Reading a nanobody interface, edit by edit

A lysine stands on a strand of the target, among nonpolar side chains and near a short stretch of helix. It belongs to a dinitrogenase iron-molybdenum cofactor biosynthesis domain-containing protein from Desulfovibrionaceae, and the sequence shown may be just one domain of that protein. The binder is a nanobody of 120 residues.

Target sequence: MSHRLLIPLFNDDVAPRFDLATDVMLVKISSDNKLHERIIVLPQASADDLCALATSDNTHAVICGGIDDEHYQYLVWKGIKILDDVIGPVEKVLAAYKTGKLTAGINFHATPVSFS

Starting nanobody: QVQLVESGGGLVQAGGSLRLSCAASGSDISNYEMGWYRQAPGKQRELVAAISSSGGTYYGDFVKGRFTISRGNAKNTVYLQMNSLSVEDTAVYYCAADDPDIFGPGDLYWGQGTQVTVSS

Predicted complex (target, then binder):
């Protein structure tokens, strides 16, 4: 069935902090690799509510920025894949996810470092 | 609201074939992502196959080319052709419908299931 993602947002980016996001993108990726998406707004930032939403929505993967260990381990215990410490515009993040190139810790705002 | 009714299950010898059907009513499913799940006793429900509105397909790794999902939108029906069945395929098979415009908890429609039993 459609592959389901949950992505906490800050403006057009993946939210830097899982526990501080109020905007959440819900994504369905159909078997033909088309995206269907909706942004919902939580009444307040809550990592517990995000985890509850992820489990109740049958989320396959959470793509987020920084997440504390308690909530990370809860999602793992629920069988939800986590790609954490992701930085950048959600559009680029989703494009990388669809091609299998998204990994935890990727930074789409980083300049390629040849000389650091 | 869409209602889904599975049929075509039954008892089959190992190595045999079955064709499952899922007839939908209440809504036209031509825009839905459709799929088949299965659940054996004491096991978690697992995705067997899915087909998008444009005909793109997905199969669980355990299928190994033995099953084919298809859709007949004119008949508002989805099919699962199952070949080379083994005892491990014994389960209740469920049809599911996913409306791409609905998000959140409970956004899948489920059928009642059809039993498939594979004997050695």
């Amino acid at each position: 069935m459609s592959h389901r993602l949950l992505i906490p947002l800050f403006n057009d980016d993946v939210a830097p902090r899982f526990d501080l996001a109020t905007d959440v993108m819900l994504v369905k990726i159909s078997s033909d690799n088309k995206l269907h998406e909706r942004i919902i707004v939580l009444p307040q930032a809550s990592a517990d509510d995000l985890c509850a939403l992820a489990t109740s929505d049958n989320t396959h993967a959470v793509i987020c920025g920084g997440i504390d260990d308690e909530h990370y381990q809860y999602l793992v215990w629920k069988g939800i894949k986590i790609l954490d410490d992701v930085i950048g515009p959600v559009e680029k993040v989703l494009a990388a996810y669809k091609t299998g190139k998204l990994t935890a810790g990727i930074n789409f705002h980083a300049t390629p470092v040849s000389f650091s | 609201q869409v209602q889904l009714v599975e049929s075509g299950g039954g008892l089959v010898q190992a190595g045999g074939s079955l064709r499952l059907s899922c007839a939908a009513s209440g809504s036209d499913i031509s825009n839905y992502e459709m799929g088949w799940y299965r659940q054996a006793p004491g096991k978690q429900r697992e995705l067997v196959a899915a087909i998008s509105s444009s005909g793109g397909t997905y199969y669980g790794d355990f299928v190994k080319g033995r099953f084919t999902i298809s859709r007949g939108n004119a008949k508002n029906t989805v099919y699962l052709q199952m070949n080379s069945l083994s005892v491990e395929d014994t389960a209740v098979y469920y049809c599911a419908a996913d409306d791409p415009d609905i998000f959140g908890p409970g956004d899948l429609y489920w059928g009642q299931g059809t039993q498939v039993t594979v004997s050695s």

Numbering runs sequentially along each chain, with no antibody scheme, which makes the lysine target K28. All structures and outcomes here are computed predictions that no measurement has verified. Each candidate is an edit to the running best, initially the starting nanobody, and is compared with it.

Problem. Is G104→N, in the binder's CDR3, harmful or helpful to the complex with the target?

Solution. Very harmful, by prediction. The glycine's backbone hydrogen-bonds to D57 on the target's helix, whereas the asparagine variant cannot be placed reliably on the target. Target L26, I40 and L53 lie nearby, so a polar amide may be a poor match for these surroundings.

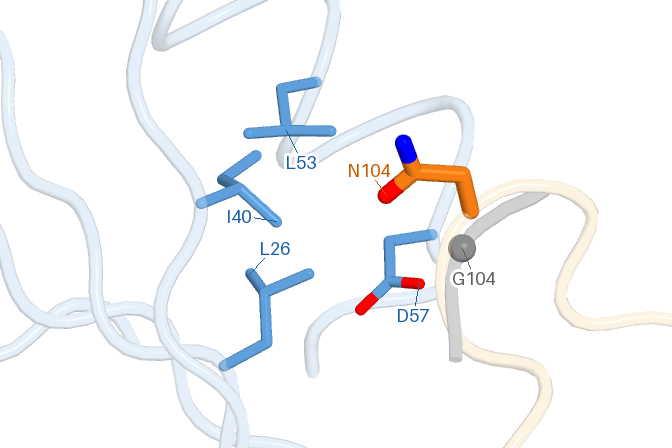
G104→N beside target L26, I40, L53 and D57, with the old side chain in gray, the new one in orange and target residues in blue. Throughout, dashed lines are the polar contacts of just the one model drawn; some don't hold up in repeat predictions, and the text doesn't count them.

Problem. Is G104→D a neutral change as far as binding goes?

Solution. No, it is predicted to be highly detrimental. Where glycine offers a backbone hydrogen bond to target D57, aspartate brings a negative charge close to that acidic residue. Repulsion is a reasonable guess, though there is no trustworthy bound structure to check it against.

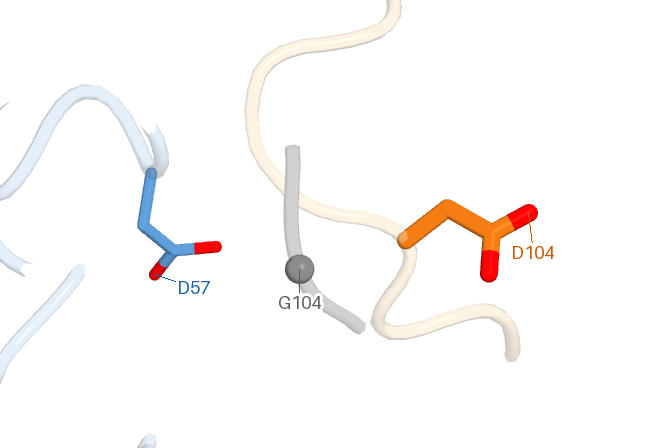
G104→D with target D57.

Problem. With P100→N in CDR3, is binding to the target tightened or loosened?

Solution. Loosened, by the look of the prediction. Proline rests against H36 on a target strand, and with asparagine the binding arrangement becomes uncertain. The amide may be a poor substitute for a nonpolar surface against the histidine ring.

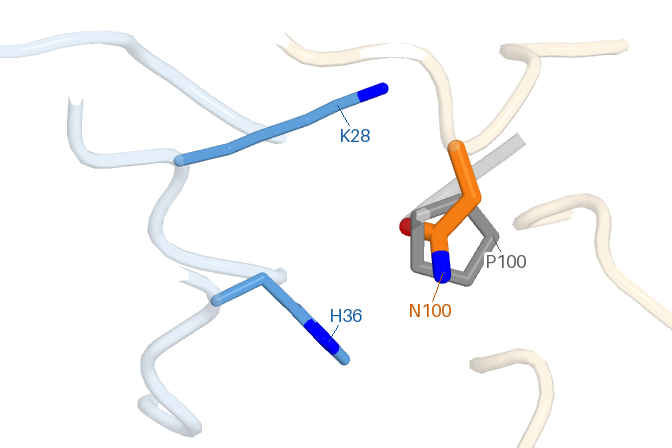
P100→N with target K28 and H36.

Problem. Assuming the S52→A variant were built, would it beat the running best at binding the target?

Solution. Most likely yes, according to the prediction. This CDR2 serine lies against target loop residues S31 and D32 and hydrogen-bonds to D32. Alanine gives up the bond and keeps the packing. A hydroxyl must shed water to enter an interface, and this one perhaps does not repay the cost. S52→A is carried forward.

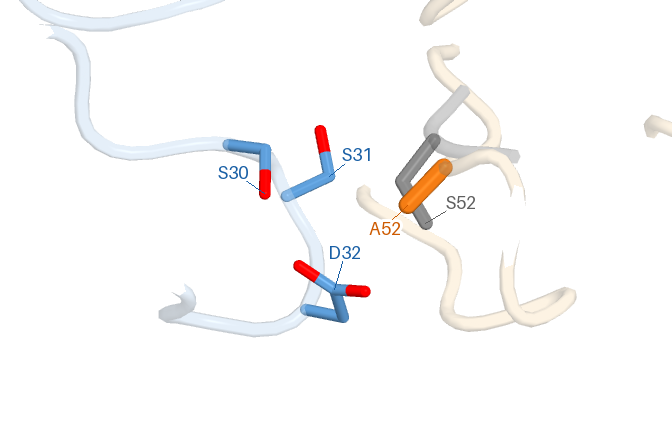
S52→A with target S30, S31 and D32.

Problem. How does D98→S, in CDR3, change affinity for the target?

Solution. It is expected to lower it sharply. The aspartate forms salt bridges with target R4 and K28, hydrogen-bonds to S2 and touches M1. With serine, no dependable complex emerges. A shorter, uncharged side chain presumably cannot stand in for a carboxylate facing this basic patch.

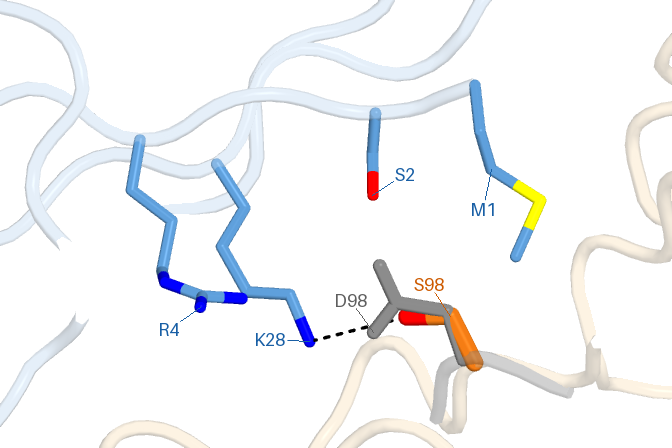
D98→S with target M1, S2, R4 and K28.

Problem. Give a verdict on P100→L: tighter, looser, or same binding?

Solution. About the same, as computed. Leucine keeps proline's contact with target H36 and also reaches K28, while binder Y37 gains a hydrogen bond to the backbone of target M1. Taken with the asparagine result, this suggests that nonpolar character matters more here than the proline ring itself. The running best keeps P100.

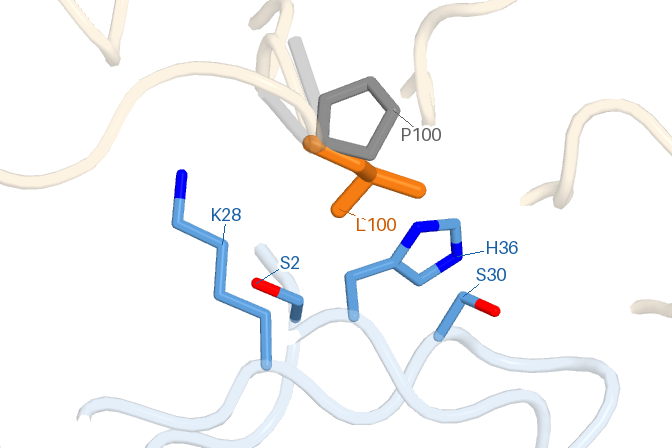
P100→L with target S2, K28, S30 and H36.

Problem. Is F103→Y, in CDR3, harmful or helpful to the complex?

Solution. Severely harmful, in the model. Phenylalanine nestles against the target's strands, meeting L26, V27 and K28 as well as H36, E37 and R38. Tyrosine adds only a hydroxyl, yet the variant finds no convincing position on the target. The site may lack either room or a hydrogen-bond partner for that group.

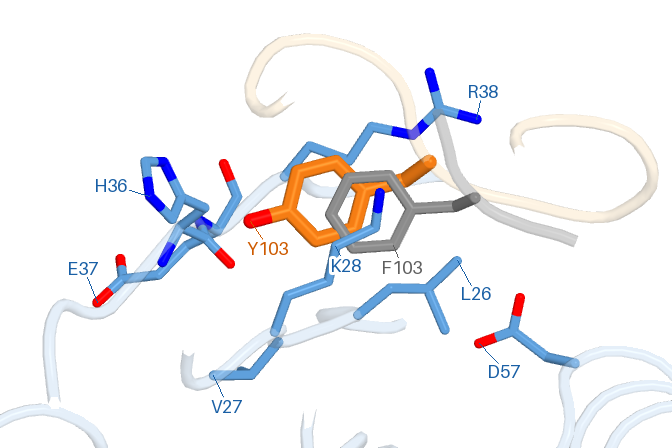
F103→Y with target L26 to K28, H36 to R38, and D57.

Problem. Is G35→M, in CDR1, a neutral change as far as binding goes?

Solution. No, the predicted loss is large. Glycine only grazes target M1, and the methionine variant has no reliable docked structure. So slight a contact does not explain the result, although a long side chain might crowd the target's first residue or the binder's own neighboring residues.

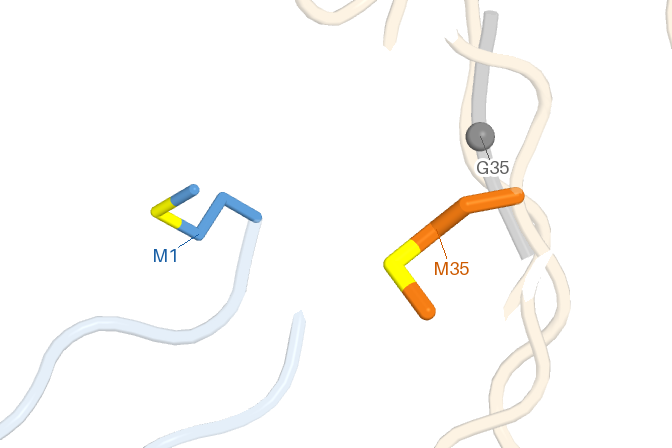
G35→M with target M1.

Problem. With A97→G, at the start of CDR3, is binding tightened or loosened?

Solution. Seemingly neither, as modelled. Alanine and glycine both make only glancing contact with target M1, so the methyl group appears to add little to the interface. The running best keeps A97.

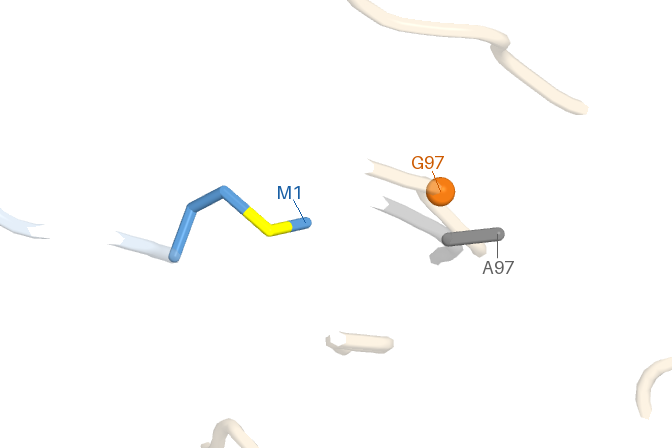
A97→G with target M1.

Problem. Assuming the D107→W variant were built, would it beat the running best at binding the target?

Solution. Probably not; it is predicted to fall far short. This CDR3 aspartate makes salt bridges with target R4 and K28, and tryptophan leaves the complex poorly defined. The edit both removes a charge and adds a large ring system, which may be hard to accommodate. This candidate alone cannot separate those effects.

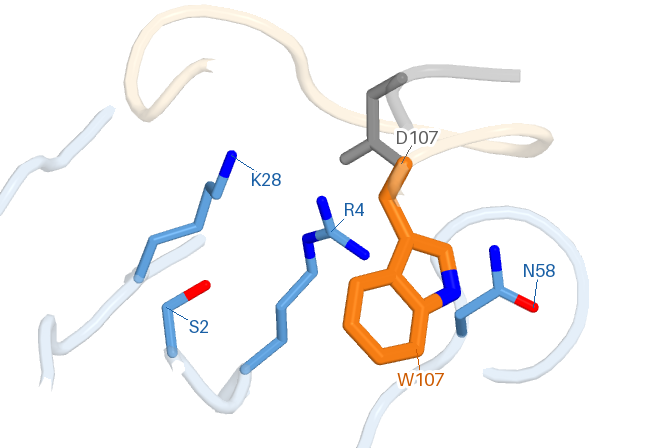
D107→W with target S2, R4, K28 and N58.

Problem. How does Y58→N, in the binder's CDR2, change affinity for the target?

Solution. It raises the predicted affinity. Tyrosine and asparagine alike just brush target S31, so the local contacts do not explain the gain. Elsewhere, binder Y37 trades its packing against target M1 for a hydrogen bond to that residue's backbone, binder W110 settles against M1, and binder D98 loses a hydrogen bond to target S2. The benefit may be indirect. Y58→N is carried forward, making the running best S52→A + Y58→N.

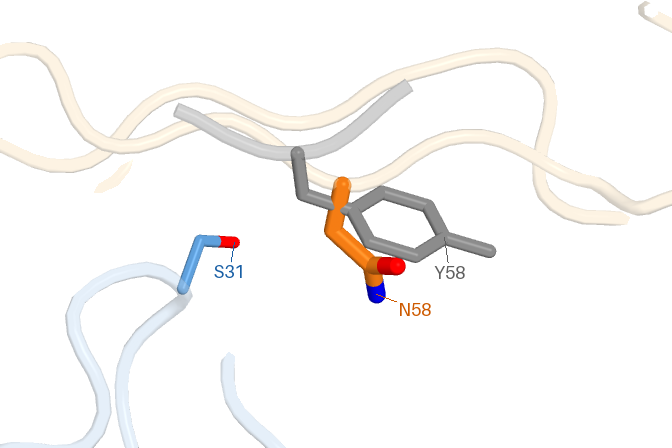
Y58→N with target S31.

Problem. Give a verdict on I51→N, in CDR2: tighter, looser, or same binding?

Solution. Looser, by prediction. Either residue hardly meets target S31, and binder Y37 regains its packing against target M1, so the contacts offer no clear cause. Isoleucine at this position commonly packs into a nanobody's own fold, and a polar replacement could unsettle the support for CDR2.

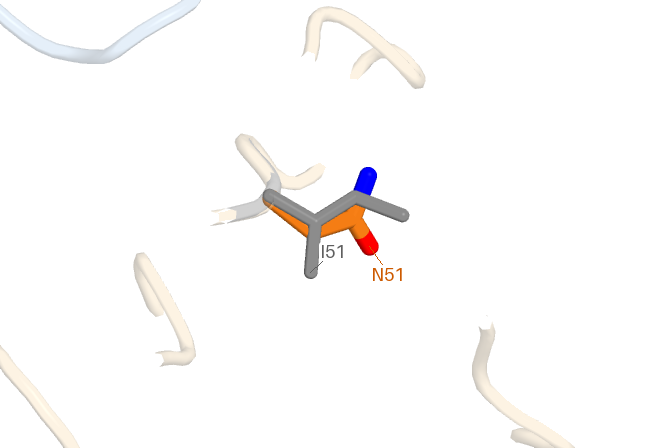
I51→N in the binder, seen close up.

Problem. Is D107→S harmful or helpful to the complex with the target?

Solution. Neither; the computed effect is roughly neutral. Aspartate pairs with target R4 and K28 but also sits near the like charge of target D57. Serine exchanges these interactions for a hydrogen bond to R4, and binder W110 loses contact with target M1. Relief from repulsion may offset the lost salt bridges. Since the charge appears dispensable, bulk is the likelier trouble with tryptophan. The running best keeps D107.

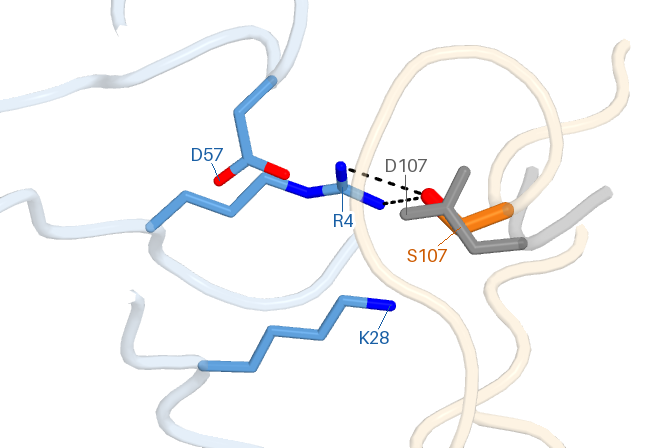
D107→S with target R4, K28 and D57.

Problem. Is G104→L a neutral change as far as binding goes?

Solution. No, it is predicted to be beneficial. In the running best, glycine scarcely reaches target D57. Leucine lies against L26 and I40 on the target's strands and L53, S56 and D57 on its helix, and its backbone hydrogen-bonds to D57. It appears to fill a largely hydrophobic hollow, which would also account for the poor showing of asparagine and aspartate.

Contacts shift at the target's N-terminus too. Binder Y37 goes from hydrogen-bonding with target M1 to packing against it, joined by binder A50. Binder E33 gains a hydrogen bond to the backbone of target S2, while binder D98 loses its own bond to that backbone and its contact with M1. G104→L is carried forward with the earlier edits.

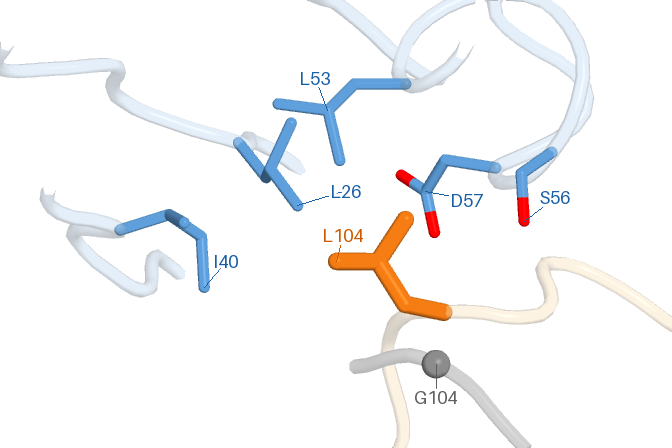
G104→L with target L26, I40, L53, S56 and D57.

Problem. With G106→E in CDR3, is binding to the target tightened or loosened?

Solution. Loosened, going by the model. The glycine's backbone hydrogen-bonds to the backbone of target S56 and to target N58, whereas glutamate makes no lasting contact. Binder L104 also loses its packing against target I40 and S56 and its bond to D57. Binder Y37 and D98 gain contacts with target M1, and binder D107 a salt bridge with target R4, but these apparently do not compensate. A side chain here may push the loop off the helix.

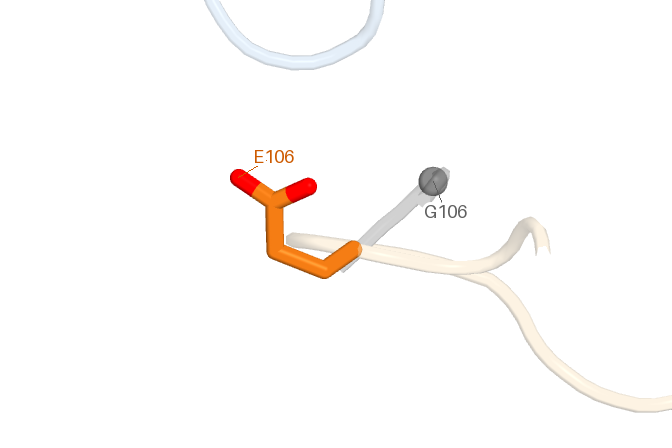
G106→E, with the old binder superimposed on the new pose.

Problem. Assuming the L104→D variant were built, would it beat the running best at binding the target?

Solution. Probably not; it is expected to trail by a wide margin. Leucine spans target L26, I40, L53, S56 and D57, while aspartate holds no steady contact. Binder G106 loses its hydrogen bonds to target S56 and N58, and binder D107 its bond to target N58, although binder D98 regains contact with target M1. As with G104→D, a carboxylate seems ill suited to a nonpolar hollow with an acidic rim.

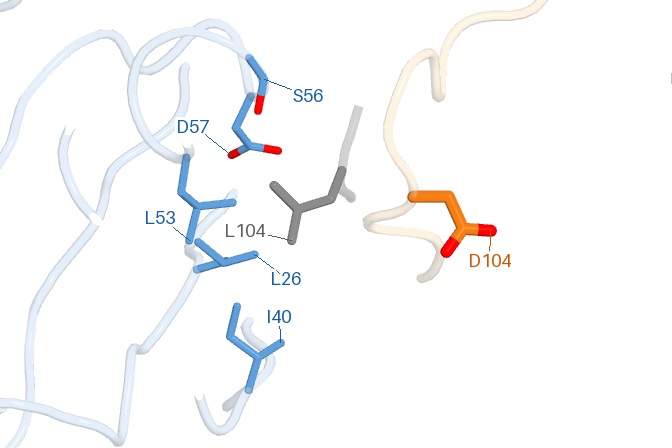
L104→D with target L26, I40, L53, S56 and D57.

Problem. How does G106→L change affinity for the target?

Solution. It lowers the computed affinity greatly. Glycine's backbone bonds to target S56 and N58 disappear, and leucine merely skims target R4. Binder L104 again lets go of target I40 and S56 and loses its bond to D57. Charged and nonpolar replacements cause similar losses, which suggests that the loop needs glycine's small size or backbone freedom.

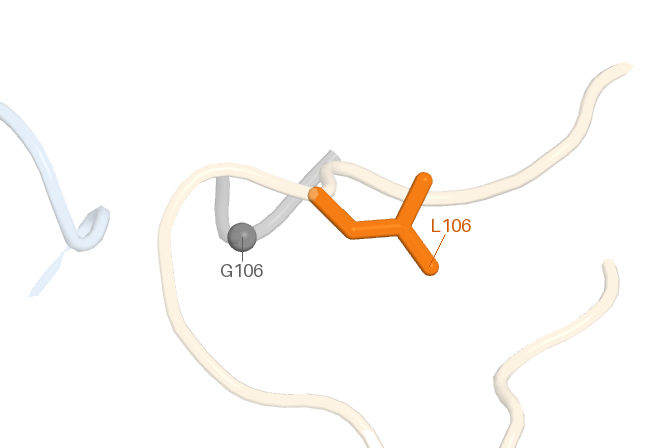
G106→L, with the old binder superimposed on the new pose.

Problem. Give a verdict on P105→Y, in CDR3: tighter, looser, or same binding?

Solution. Looser, as modelled. Proline lightly touches target S56 and D57, and tyrosine lightly touches only S56. The clearer change is next door, where binder L104 stops packing against target S56 and D57. Proline's rigid ring may help by holding that leucine in position.

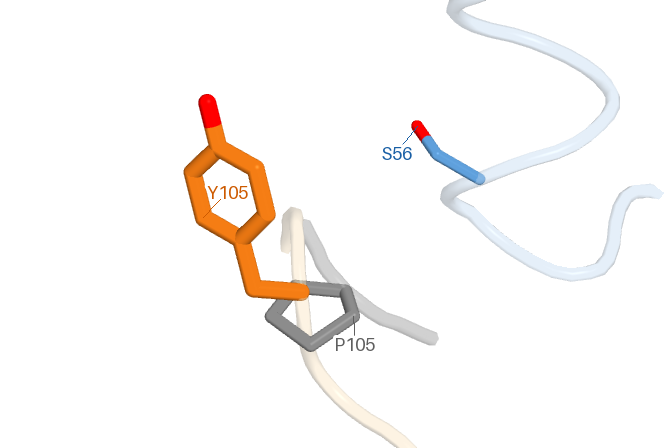
P105→Y with target S56.

Problem. Is E33→Y, in CDR1, harmful or helpful to the complex with the target?

Solution. Harmful, with a large predicted loss. Glutamate lies against target M1, S30 and S31, hydrogen-bonding to the backbones of S2 and S31 and to the S31 side chain. The tyrosine variant yields no credible bound arrangement. A bulky phenol probably cannot reproduce the bonds that a carboxylate accepts here.

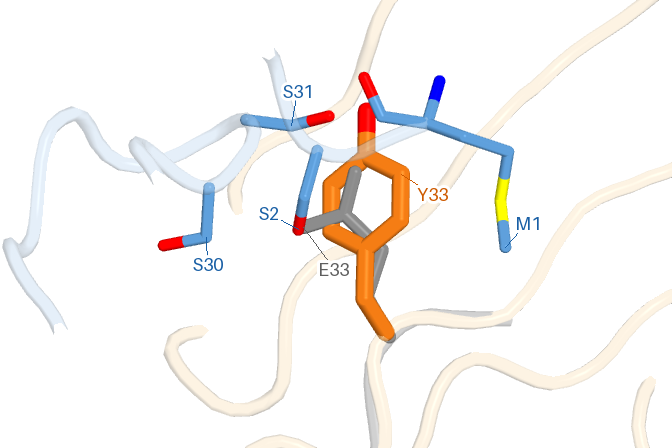
E33→Y, with the variant superimposed on the earlier design's pose, beside target M1, S2, S30 and S31.

The best design overall is S52→A + Y58→N + G104→L. Its predicted binding is far better than that of the starting nanobody, and its interface is modelled with moderate confidence.

Final nanobody: QVQLVESGGGLVQAGGSLRLSCAASGSDISNYEMGWYRQAPGKQRELVAAIASSGGTNYGDFVKGRFTISRGNAKNTVYLQMNSLSVEDTAVYYCAADDPDIFLPGDLYWGQGTQVTVSS

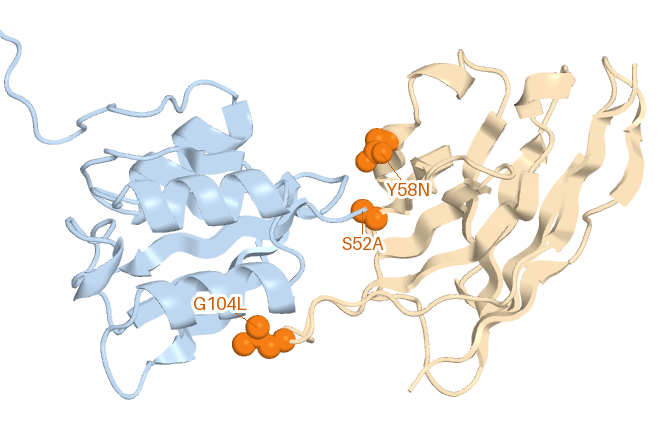
The whole final complex, with the target in pale blue, the binder in pale orange and the side chains of S52→A + Y58→N + G104→L as orange spheres.

The predictions favor a binder whose CDR3 lays nonpolar side chains against the target's strands and helix. That means phenylalanine at binder position 103, leucine at 104, and proline or leucine at 100 against target H36. Binder P105 and G106 appear to shape this loop, with the glycine's backbone bonding to target S56 and N58.

They also favor acidic residues at binder position 98, facing target R4 and K28, and at 33, bonding to target S2 and S31. Binder position 107 accepts aspartate or serine, at least with glycine at 104. In CDR2, alanine is preferred at 52, isoleucine at 51 and asparagine at 58, the latter two for reasons the contacts leave unclear.

In the binder, the predictions argue against asparagine at 100 or 104, a negative charge at 104, a hydroxyl on the ring at 103, and loss of the carboxylate at 33 or 98. They likewise disfavor bulky rings at 105 and 107, and long side chains in place of the glycines at 35 and 106.